The starting design was a 76-residue minibinder set against an Immunity protein 40 domain-containing protein from Stenotrophomonas.

Starting binder: MIINYGESLAVVYKADGKATVWLAHPDSEKLKKHKKEYEAARKQIMEYASQPNKSEEDIRSFAEEKVKEFYKKLSQ

Target: MNVVQYVWSEQIDSMLREGEFLEMLGVRNWALDRVGALDAVERLSCERIAVAGGDVYKRENGRLETTYDNWYCNRNDGEQMSEYIERSVDIARNYISKYPGSDSIVFFSLVPVAQ

Modelled complex:
């Protein structure tokens, strides 16, 4: 019986793995285009999973390259997990929506935080 | 596990013997200027955490030290 190797978990990986796996960059995560990333953010929210942040990549000569642009959302002192989920999702949605560039060039990775 | 250092954030998560490491900083321009140090820190933590004989406490202590060292360089 083969052991399934997950990056995050079966549940979370199922929401991200339609993207491009970043193994060639030494990153154990997926990059999703803008539309896919926004969809993944909403799916994570529905499952009550916060988004701690993410990284931005751009396709150069057929390959994804890191831009080192990122966003993050730390949980505030005293913030309930339900509040953090909502706030982190809102920040992620806004960042991804507003990041400049063609939908065919710009890709995003997401960093989930489960309960 | 999540490791905070000042306003910076690091995520270290281990599944099935392999570690995932993400380092974030509020000033992405500083990350760009220190690409080699950033990649080195991330890789060092990932390699350490992926060893089968390291406990969660060992991994946390190592990661905190590397995160501190990296972010000190960004403060220079």
């Amino acid at each position: 019986m083969n052991v399934v190797q997950y990056v995050w978990s079966e549940q979370i990986d199922s929401m991200l793995r339609e993207g491009e796996f970043l193994e060639m960059l030494g990153v154990r995560n997926w990059a999703l285009d803008r539309v896919g990333a926004l969809d993944a953010v909403e799916r994570l929210s529905c499952e009550r999973i916060a988004v701690a942040g993410g990284d931005v990549y751009k396709r150069e000569n057929g390959r994804l390259e890191t831009t080192y642009d990122n966003w993050y959302c730390n949980r505030n002192d005293g913030e309930q997990m339900s509040e953090y989920i909502e706030r982190s999702v809102d920040i992620a949605r806004n960042y991804i929506s507003k990041y400049p560039g063609s939908d065919s060039i710009v890709f995003f990775s997401l960093v989930p935080v489960a309960q | 596990m999540i490791i905070n250092y000042g306003e910076s954030l690091a995520v270290v998560y281990k599944a099935d013997g392999k570690a995932t490491v993400w380092l974030a900083h509020p000033d992405s321009e500083k990350l760009k200027k220190h690409k080699k140090e950033y990649e080195a820190a991330r890789k060092q933590i990932m390699e350490y955490a992926s060893q089968p004989n390291k406990s969660e406490e060992d991994i946390r202590s190592f990661a905190e030290e590397k995160v501190k060292e990296f972010y000190k360089k960004l403060s220079q």

The binder's strands lay against the target, with W22 in strand 3 covering target A52, G53, G54, D55, Y72 and V111. Binder Y13, D16, K18 and T20 met the target loops around Q5, W8 and R28, while binder helix 1 gathered around target Y68.

Nothing was measured in a lab: the structures were predicted, and each effect was judged by computation. Every round began from the parent sequence, the best design up to then.

## Round 1: V11L+K18W+M46L

Predicted binding after V11L+K18W+M46L was greatly reduced. Binder V11 had rested on target V111, K18 had hydrogen-bonded to target Q5, and M46 had only grazed the surface. The variant could not be placed reliably, leaving the cause unclear.

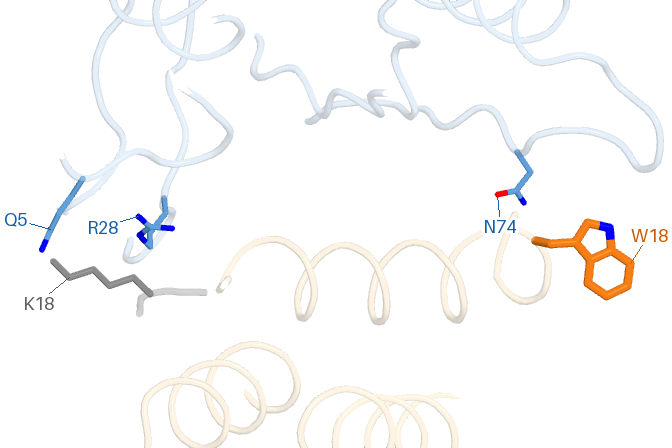
K18W overlaid on the parent's pose, with the old side chain gray, the new one orange, and target Q5, R28 and N74 blue. Each close-up shows one of several predicted models, with close polar atoms joined by dashes; some don't hold up in repeat predictions, and the text doesn't count them.

## Round 2: W22M

With W22M, predicted affinity worsened. Methionine still touched target D55 and V111, but lost the hydrogen bond to D55 and the rest of tryptophan's packing. A flexible chain probably covered this glycine-rich patch less well than a flat ring.

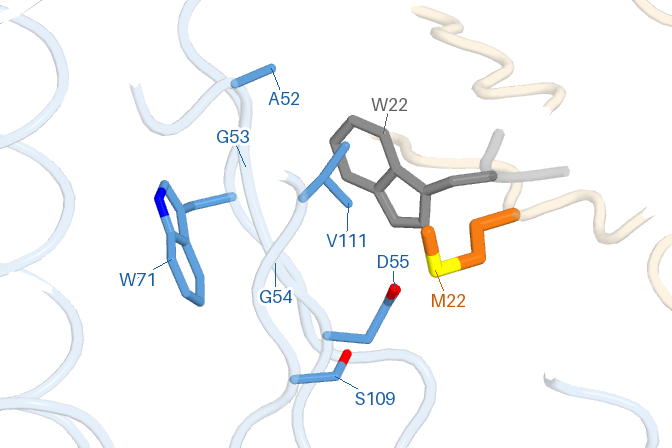
W22M beside target A52, G53, G54, D55 and V111.

## Round 3: D16S+P26M

Compared with the parent sequence, D16S+P26M was predicted to reduce affinity. Both changes fell in binder loops. Serine nearly lost aspartate's contact with target Q5. Methionine kept proline's contact with target Y72, though it may have loosened the loop.

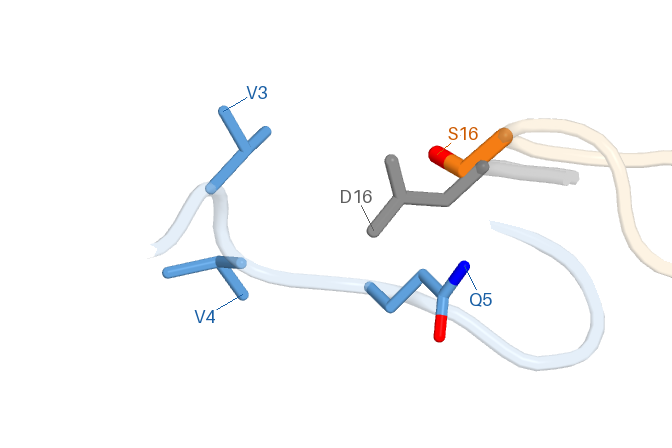
D16S beside target V3, V4 and Q5.

## Round 4: S8H+L9V+K18E

Neither the S8H+L9V+K18E variant nor the parent sequence was predicted to bind better, so the parent stayed. In strand 2, H8 remained peripheral and V9 packed against target Y72 and N74. Binder E18 traded the hydrogen bond to target Q5 for a salt bridge with target R28. Polar contacts lost elsewhere may have offset these gains.

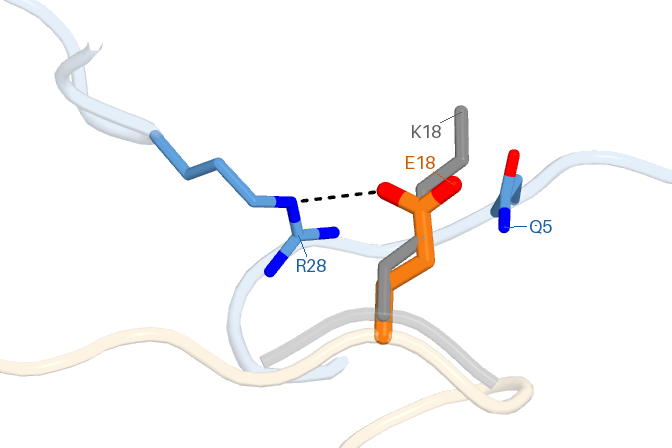
K18E beside target Q5 and R28.

## Round 5: E7S+Y13K+P26I

E7S+Y13K+P26I left a weaker predicted binder. The pose shifted, with binder S7 hydrogen-bonding to target D55 and N70, and I26 losing proline's contact with target Y72. In strand 2, K13 kept neither tyrosine's packing nor its hydrogen bond at target W8, a plausible cost.

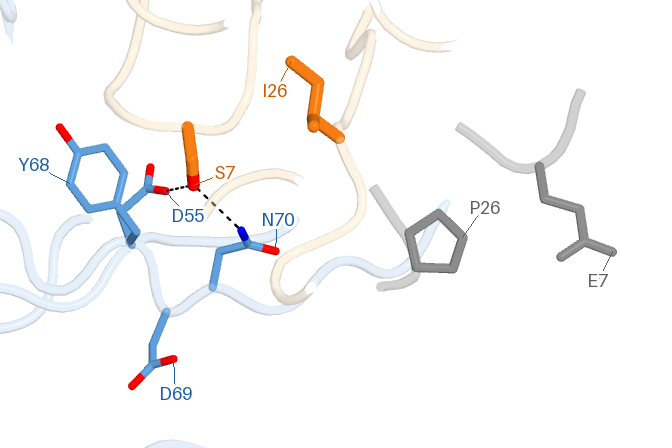
E7S and P26I near target D55, Y68, D69 and N70, with the old binder overlaid on the new pose.

## Round 6: T20E+W22F

When T20E+W22F was modeled, the complex was stabilized, and this strand 3 variant became the parent sequence. Phenylalanine covered target G53, G54, D55, N70 and V111 without tryptophan's hydrogen bond. Glutamate touched target V27 and bonded to the backbone of target R28, while binder L23 gained a backbone hydrogen bond to target N70. This round alone could not apportion the credit.

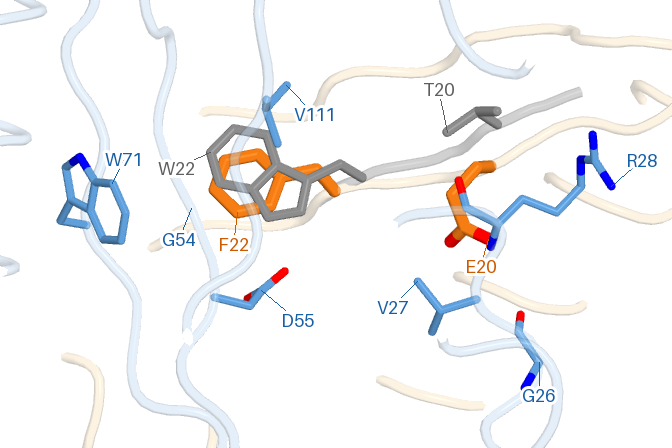
T20E and W22F beside target V27, R28, G54, D55 and V111.

## Round 7: D16M+F22Y+R42H

Computed binding after D16M+F22Y+R42H fell sharply, and no dependable pose emerged. Tyrosine's hydroxyl may have fitted poorly where F22 sat. However, binder D16 had touched target Q5 and R42 had bonded to the backbone of target G26, so either replacement could also have hurt.

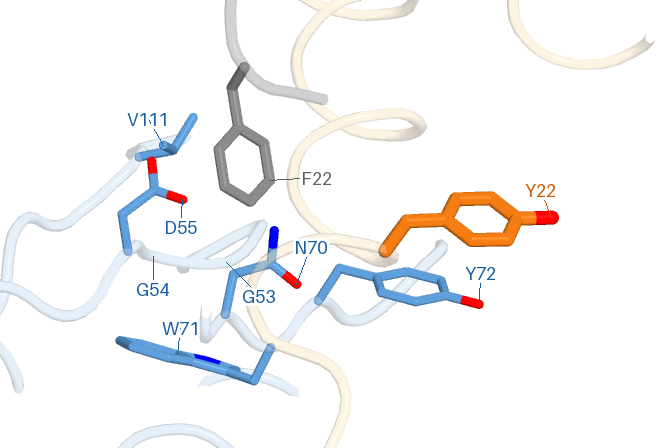
F22Y overlaid on the parent's pose near target G53, G54, D55 and V111.

## Round 8: E20Q

With E20Q, predicted affinity was maintained, and the parent sequence stayed. Glutamine kept the hydrogen bond to the backbone of target R28, suggesting that glutamate's negative charge added little despite the neighboring arginine.

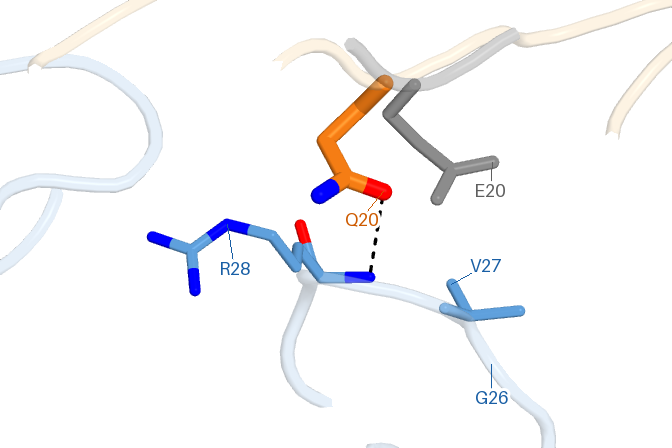
E20Q beside target G26, V27 and R28.

## Round 9: E20T+F22H+K35G

E20T+F22H+K35G was predicted to lower affinity relative to the parent sequence. Threonine regained its original contacts. Histidine hydrogen-bonded to target D55 but no longer covered the target glycines, and G35 in helix 1 gave up lysine's packing against target Y68. The lost packing probably outweighed the new bonds.

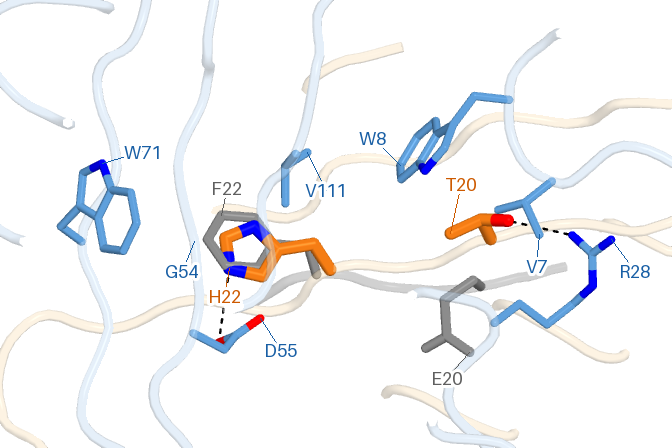
E20T and F22H beside target W8, R28, D55 and V111.

## Round 10: I2F+A24F

Between the parent sequence and I2F+A24F, the better predicted binder was the parent, by far. The new rings still met target V113 and Y72, respectively, but the pose shifted and binder E7 and L9 lost hold of target Y72. The added bulk may have crowded the binder's strands out of position.

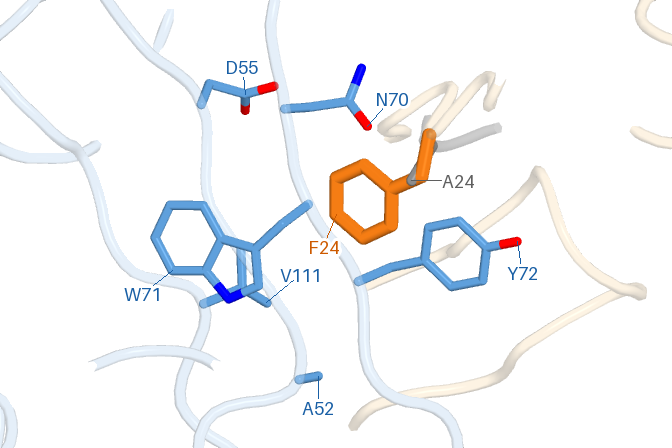
A24F beside target D55, N70, Y72 and V111.

## Round 11: L9F+L23I

L9F+L23I made the design a weaker binder in the prediction. Binder F9 touched the same target residues as leucine had, but I23 lost the backbone hydrogen bond to target N70, and F22 lost contact there too. A disturbed strand 3 was one possible explanation.

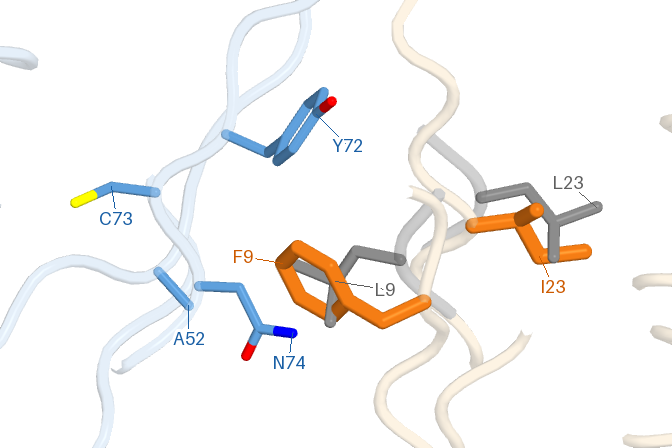
L9F and L23I with target A52, Y72 and N74.

## Round 12: A15M+H25S+P26F

When A15M+H25S+P26F was modeled, the complex was strongly destabilized. Binder A15 and H25 had only brushed the target, while P26 had leaned on target Y72. Larger side chains at 15 and 26 may not have fitted, but there was no reliable pose to check.

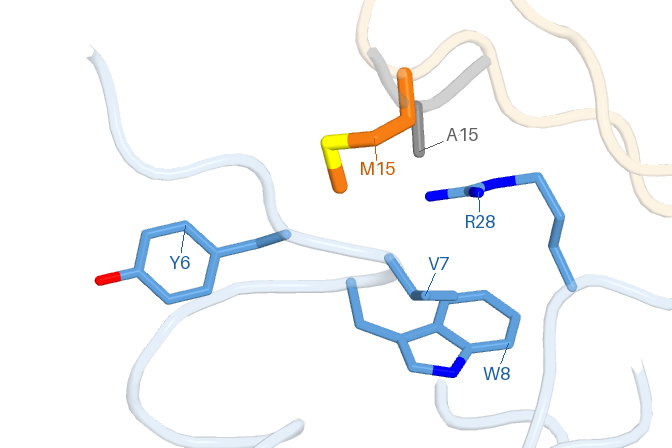
A15M overlaid on the parent's pose near target Y6, V7, W8 and R28.

## Round 13: A15I+F22Y+E57S

Predicted binding after A15I+F22Y+E57S was much reduced, again without a trustworthy pose. Binder E57, in helix 2, had made no lasting target contact, so suspicion fell on the strand changes. Tyrosine at 22 and bulk at 15 had each accompanied an earlier large loss, but neither was tested alone.

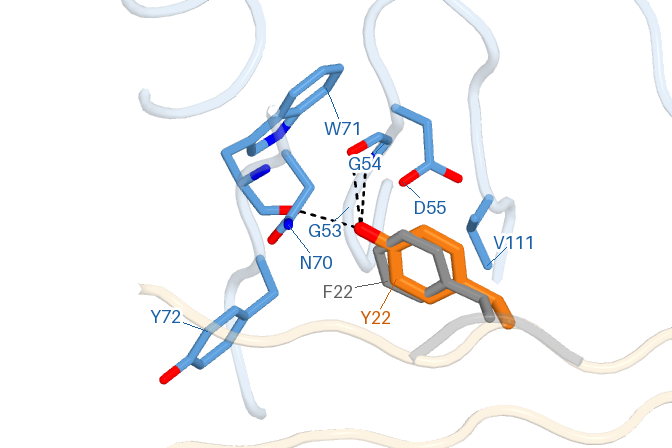
F22Y with target G53, G54, D55, Y72 and V111.

## Round 14: E20T

With E20T alone, predicted affinity improved, giving a new parent sequence. Threonine packed against target W8 and R28 and hydrogen-bonded to the latter, while binder Y13 regained its bond to the backbone of target W8. A short, branched side chain apparently suited this spot. The design now differed from the start only by W22F, isolating that change as beneficial.

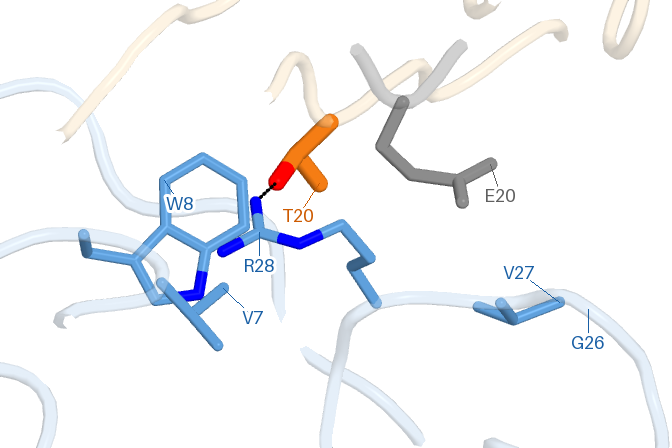
E20T beside target V7, W8, V27 and R28.

## Round 15: L9S+K32R

L9S+K32R was predicted to preserve affinity and was not carried forward. Serine still touched target Y72. In helix 1, arginine kept lysine's packing against target Y68 and salt bridge with target D69, adding a bond to the backbone of target T67 without evident net benefit.

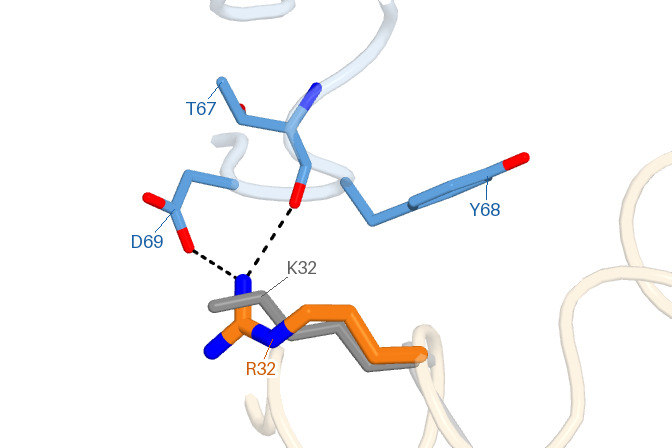
K32R beside target T67, Y68 and D69.

## Round 16: E7I+L31D

Of E7I+L31D and the parent sequence, the parent was much the better predicted binder. Binder I7 kept its backbone hydrogen bond to target Y72. In helix 1, D31 traded leucine's packing against target Y68 for a bond to target N70, and binder D16, T20 and H25 lost hydrogen bonds. Putting a charge at a hydrophobic contact may have unsettled the interface.

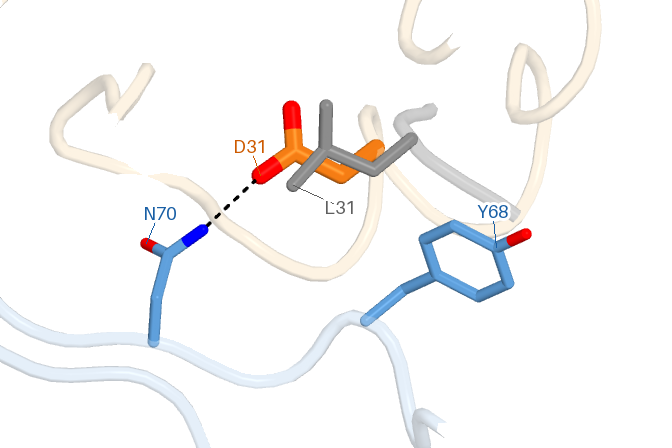
L31D beside target Y68 and N70.

## Round 17: L9M+K30L+S75N

L9M+K30L+S75N yielded a stronger predicted binder and was kept. Methionine lay against target Y72 as leucine had, binder helix positions 30 and 75 made no persistent target contact, and binder K32 lost its salt bridge with target D69. These contacts did not explain the gain.

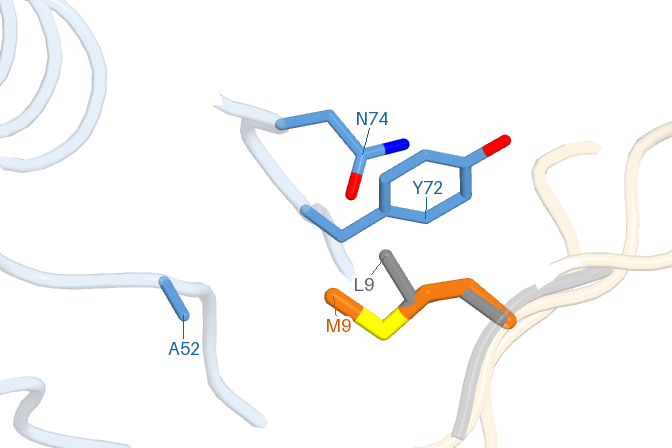
L9M beside target A52, Y72 and N74.

## The resulting design

The best design carried L9M+W22F+K30L+S75N. It had a confidently modeled interface and was predicted to bind far better than the start.

Final binder: MIINYGESMAVVYKADGKATVFLAHPDSELLKKHKKEYEAARKQIMEYASQPNKSEEDIRSFAEEKVKEFYKKLNQ

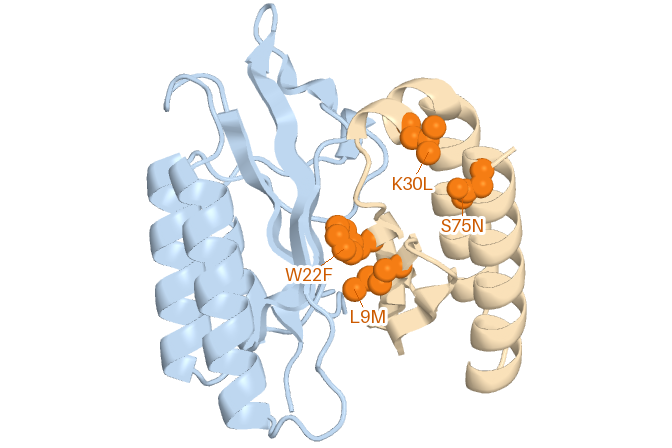
The final complex, with the target pale blue, the binder pale orange, and side chains that differ from the start as orange spheres.

The predictions favored a flat, nonpolar ring at binder position 22, over target G53, G54 and V111. Phenylalanine beat tryptophan, which beat methionine, so a hydrogen bond to target D55 appeared dispensable. At position 20, compact threonine beside target W8 and R28 was preferred to the longer glutamate or glutamine.

Around that core, the favored design kept Y13 on target W8, backbone hydrogen bonds to target N70 and Y72, and the carbon-rich side chains of L31, K32, K35 and Y38 around target Y68. Binder position 9 tolerated several side chains, and salt bridges seemed to matter little.

On the less direct evidence of combined changes, the predictions argued against tyrosine or histidine at binder position 22, bulk at 15 or 24, replacing Y13 or P26, and stripping the packing from target Y68.